# Editing a minibinder against an invasion associated locus B family protein

The binder covered a strand edge, the loop leading into it and part of the neighboring sheet face on the invasion associated locus B family protein of Thiomicrospira microaerophila. All structures and binding changes described here were computed, not measured in the lab.

Target sequence: MQQAWLAPQLKKLAAISVISVFSLSSHATAQQPKIEQTHYQDWLLVCAEQQDSKQCQMMQTLSVEQGEQSQRVLQAIVTRNGEQRLLEISVPLGVDLRPGLLIQIDEGEVGSAPYLTCNANGCAAVIALDNKVWRQLRAGQKAKIGIRGLGQPENTLLQLSLKGFTAASNALIQN

Starting binder, 74 residues: DKERRRAIQRLIDQMLRDNGFDKRVRVELLDIERKGPNKVKYTLKLTPLADSVTEGDFQTVVRHLIRLFDHIPQ

The binder's second strand paired with the target through backbone hydrogen bonds from V40, Y42, L44 and L46 to target Q37, I35, P33 and Q31, respectively. Its second helix lay across the sheet, near target V46, Q57 and M59. Every edit below is in the binder, and each mutant was built on and compared with the current lead, initially the starting design.

## K41T/F58Y

K41, on the pairing strand, lay against target K34 and E36, while F58, on the helix, rested on target A28, T29 and Q31. The predicted effect was positive, and this mutant became the current lead.

T41 kept only the K34 contact. Y58 preserved the ring's packing and added a hydrogen bond to the target T29 backbone. That bond may have helped, as may removing a positive charge beside target K34, but neither edit was tested alone.

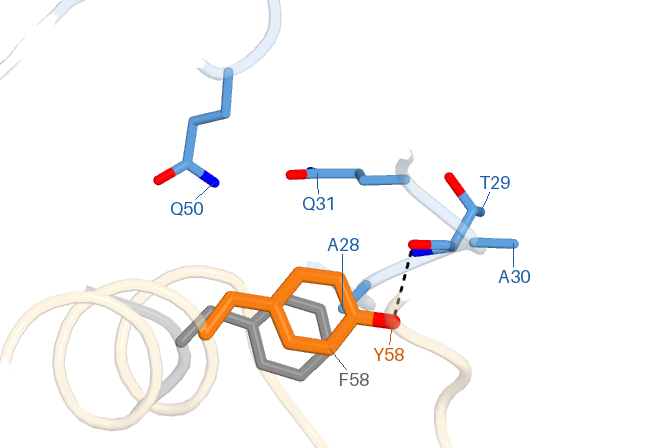
F58Y beside target A28, T29 and Q31, with the old side chain in gray, the new one in orange and target residues in blue. These views use one predicted model apiece and draw its polar contacts as dashes; some don't hold up in repeat predictions, and the text doesn't count them.

## T43D

T43, on the pairing strand, only grazed target Q32, P33 and K34. Predicted binding was essentially unchanged, and the edit was dropped. D43 formed a salt bridge with target K34, but such pairs at a strand's surface often barely repay the water they displace.

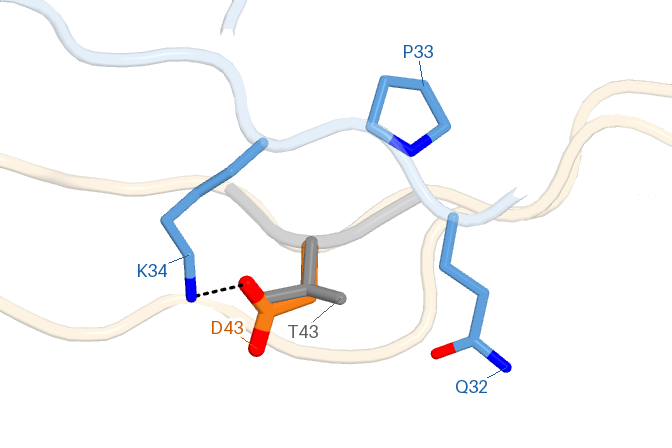
T43D with target Q32, P33 and K34.

## T47N/D51E

Strand residue T47 brushed target A30, and loop residue D51 had a backbone hydrogen bond with target H27. The pair had a neutral predicted effect and was not kept. N47 remained as peripheral as the threonine, and E51 lost the bond, suggesting that little depended on it.

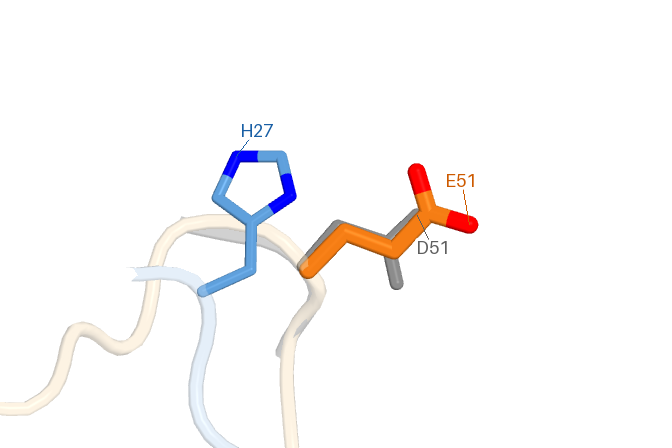
D51E beside target H27.

## K39A/E55Y

K39 lay against target T38 at the start of the pairing strand, and helix residue E55 hydrogen-bonded to target Q31. The mutant was predicted to bind about as well as the current lead, which stayed in place.

A39 still reached target T38. Y55 packed against target A28, Q31 and Q51 and hydrogen-bonded to T29. The added contacts brought no net benefit, perhaps because they mostly involved a flexible loop.

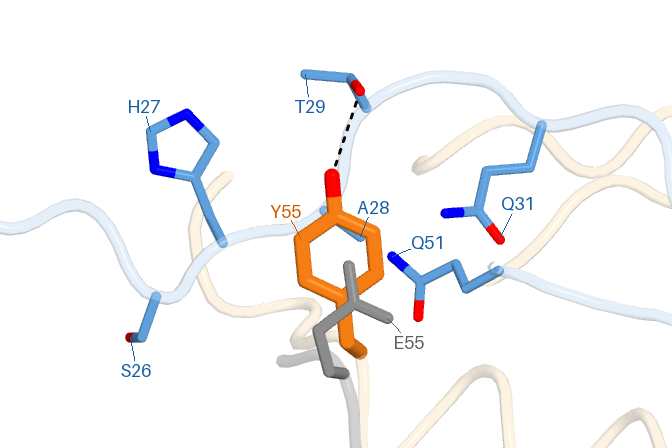
E55Y among target A28, T29, Q31 and Q51.

## V53H/R67I

Loop residue V53 shared a backbone hydrogen bond with target A28. On the helix, R67 leaned on target I77 and formed a salt bridge with target E88. Predicted binding hardly moved, so neither edit was retained.

H53 had no stable contact, and I67 only skimmed target Q57. Both the loop bond and the salt bridge therefore appeared dispensable.

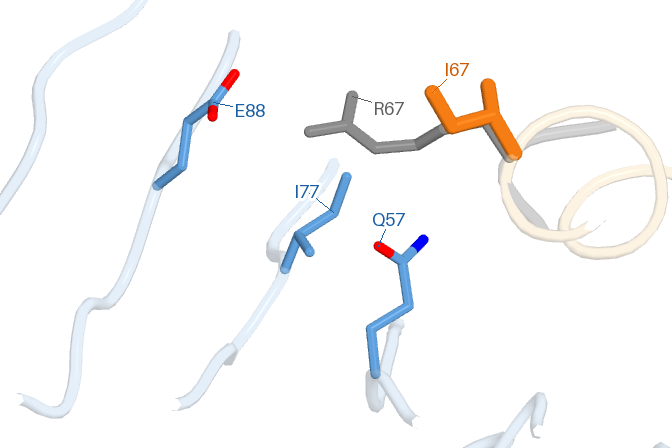
R67I with target Q57, I77 and E88.

## D70M

D70, near the end of the helix, hydrogen-bonded to target Q57 and touched target M59. The mutant was predicted to bind more tightly and replaced the current lead.

M70 spread across target V46, Q57, M59 and I77, and binder R67 gained packing against Q57. This patch of the sheet is largely hydrophobic, so a flexible nonpolar side chain probably suited it better than a carboxylate, which is costly to remove from water.

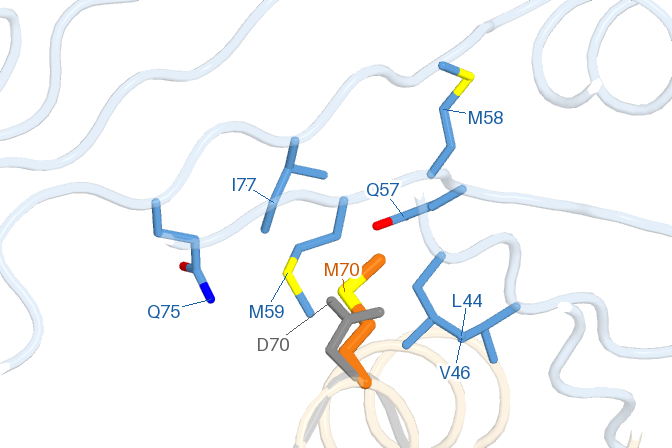
D70M with target V46, Q57, M59 and I77.

## V62R

V62, midway along the helix, packed against target Q55. The edit made no appreciable difference to predicted binding and was set aside. R62 reached target P33, A48 and Q50 and hydrogen-bonded to Q31. The cost of immobilizing a long, charged side chain may have offset these contacts.

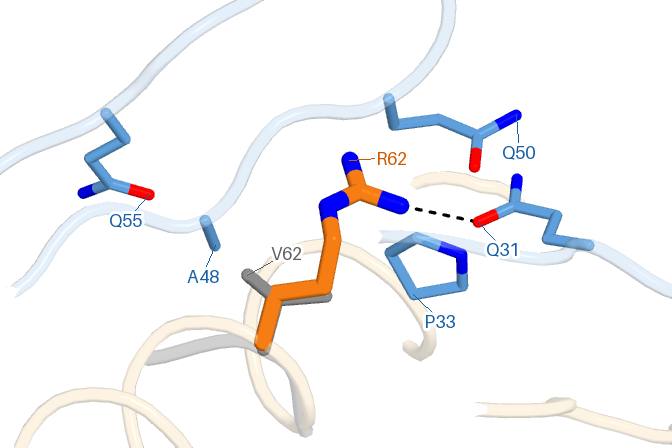
V62R among target Q31, P33, A48, Q50 and Q55.

## E55Q

E55 hydrogen-bonded to target Q31 from the start of the helix. The predicted effect was neutral, and the glutamate stayed. Q55 made a hydrogen bond to the same residue, so the negative charge seemed unnecessary beside this uncharged partner.

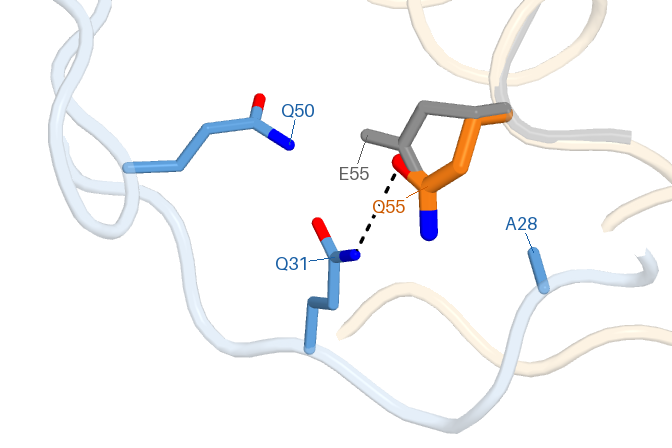
E55Q near target A28, Q31 and Q50.

## T54V

T54, in the loop before the helix, made only glancing contact with target S26 and A28. Predicted binding stayed level, and the edit was not adopted. Valine, similar in shape but lacking the hydroxyl, sat just as loosely and probably buried little extra surface.

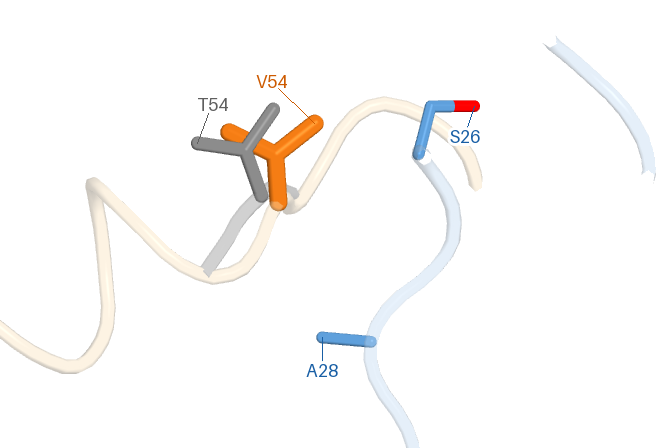
T54V beside target S26 and A28.

## Y58K

Y58 covered target A28, T29 and Q31 and hydrogen-bonded to the T29 backbone. The mutant was predicted to bind about as tightly as the current lead, which kept its tyrosine.

K58 touched only target Q31. Binder K45, V53 and E55 also lost their links to target Q32, A28 and Q31, respectively. The contacts do not explain why so many losses were tolerated, and the result cautions against crediting the tyrosine for the earlier K41T/F58Y gain.

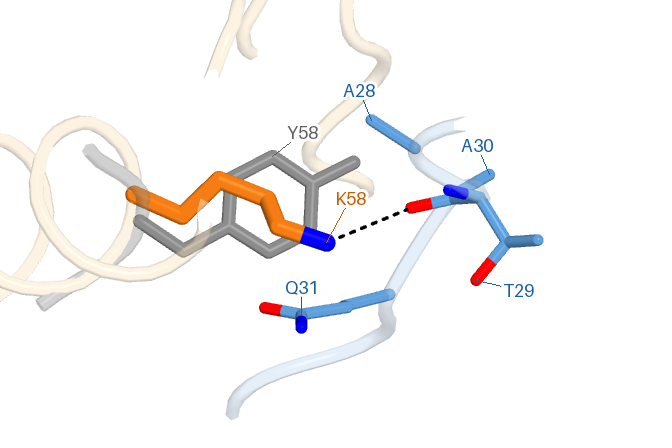
Y58K with target A28, T29, A30 and Q31.

## L65R/F69M

Both helix residues faced target I35: L65 touched it lightly, while F69 packed against it and had a backbone hydrogen bond with target Q37. The mutant was predicted to bind far more weakly and was rejected.

R65 found no stable partner, and M69 kept the backbone bond but lost the I35 packing. Binder Y42 also came away from I35, and binder V62 and I66 from target Q55. New contacts from binder N38 and M70 did not compensate.

Introducing a charge and removing an aromatic ring probably disrupted the hydrophobic cluster where the binder's helix and strand met target I35. The loss cannot be assigned to either edit alone.

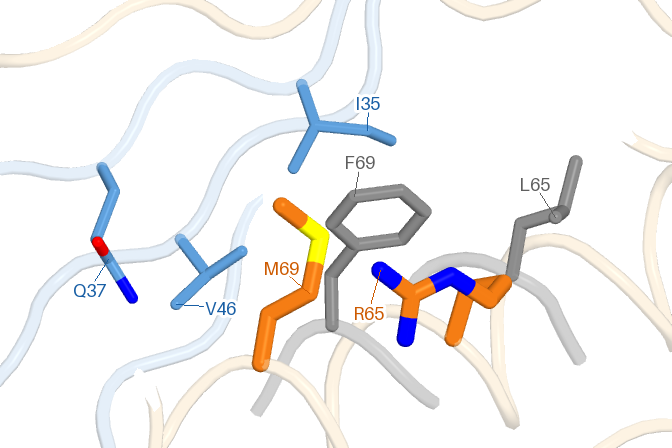
L65R/F69M with target I35, Q37 and V46.

## V53Y

V53 held target A28 through a backbone hydrogen bond. The predicted effect was negligible, leaving the current lead in place.

Like histidine before it, Y53 made no lasting contact. Binder Y58 gave up target A28 and its bond to T29 for a hydrogen bond to target Q50, and binder E55 released target Q31. This end of the interface seemed able to rearrange at little cost.

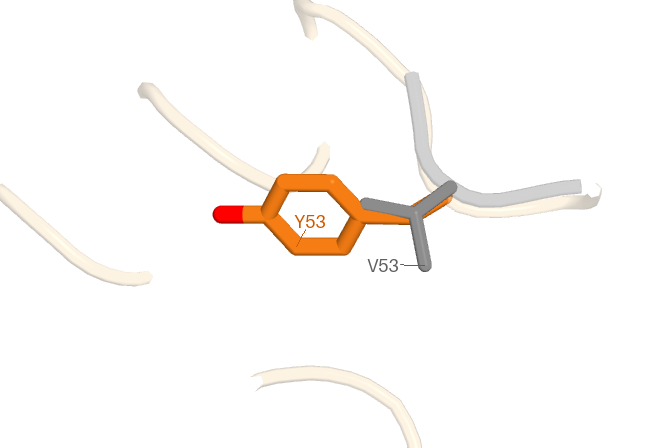
V53Y, with the old binder laid onto the new pose and no target residue close enough to be drawn.

## Y42N/L46M

On the pairing strand, Y42 packed against target I35 and Q37 and hydrogen-bonded to Q37, while L46 rested on target P33. Predicted binding was comparable, and the pair was not carried forward.

Both positions kept their backbone pairing, and M46 still covered P33. N42 lost the ring's packing but retained a bond to Q37 and added one to the I35 backbone. Binder F69 gained contact with Q37, which may have helped make up for the missing ring.

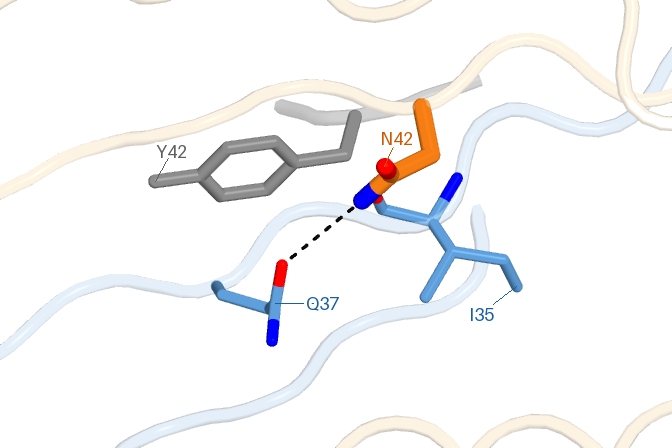
Y42N beside target I35 and Q37.

## Q74I

The C-terminal Q74 lay against target Q37 and H39 and hydrogen-bonded to the Q37 backbone. Little changed in predicted binding, and the glutamine was kept. I74 preserved the packing without the bond, which was probably worth little at a mobile chain end.

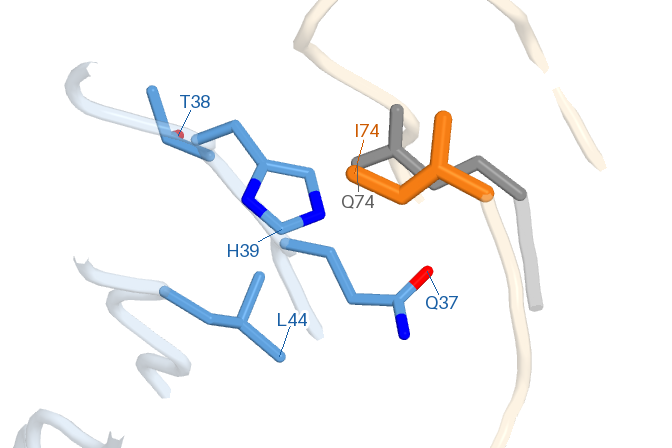
Q74I with target Q37, T38, H39 and L44.

## L30I

L30, on the binder's first strand, touched target Q32. The predicted effect was again neutral, and the edit was discarded. I30 made no persistent contact, suggesting that the leucine had contributed little at this polar rim.

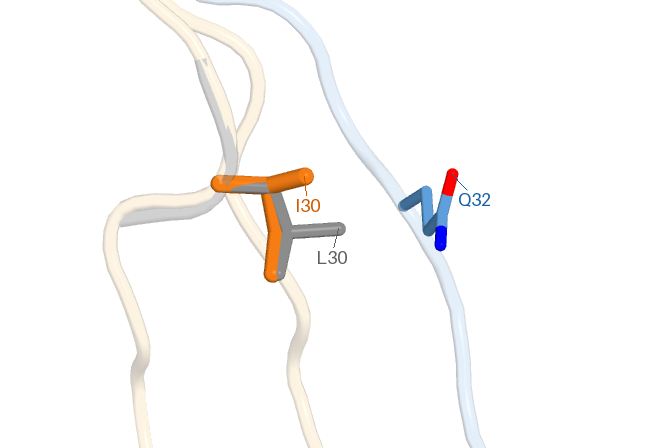
L30I near target Q32.

## K41T/F58Y/D70M

The best design overall carried these three edits. It was predicted to bind more tightly than the starting binder, with a confidently modelled interface.

Final binder: DKERRRAIQRLIDQMLRDNGFDKRVRVELLDIERKGPNKVTYTLKLTPLADSVTEGDYQTVVRHLIRLFMHIPQ

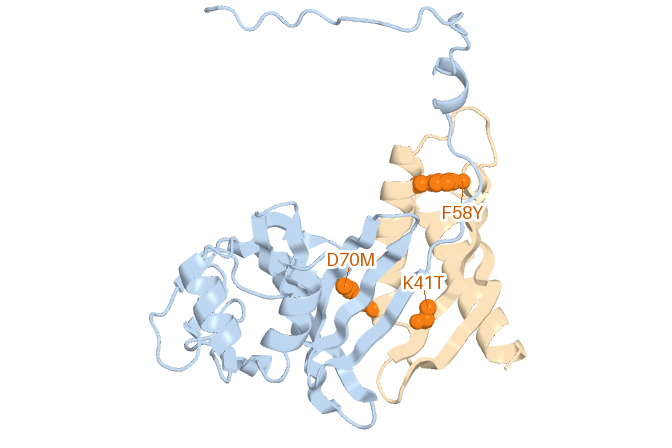
The final complex, with the target in pale blue, the binder in pale orange and side chains that differ from the start as orange spheres.

## What the predictions favor on this target

The predictions favored a binder that paired its backbone with target Q31 to Q37 and covered the adjacent sheet with nonpolar side chains. Methionine at binder position 70, against target V46, M59 and I77, was the only gain traced to a single edit. Binder I66 packed beside it but was never varied.

Around target I35, the predictions favored keeping binder L65 and F69 together. A hydrophobic residue at 65 and an aromatic one at 69 are the safest choices. Binder T41 and Y58 are worth keeping as a pair, although their separate contributions remained unresolved and lysine was later tolerated at 58.

The main things to avoid are a carboxylate on the hydrophobic patch and disruption of the cluster around target I35. An added salt bridge to target K34 and extra contacts with the target's S26 to P33 loop gave no predicted gain, while the bridge to target E88 appeared optional.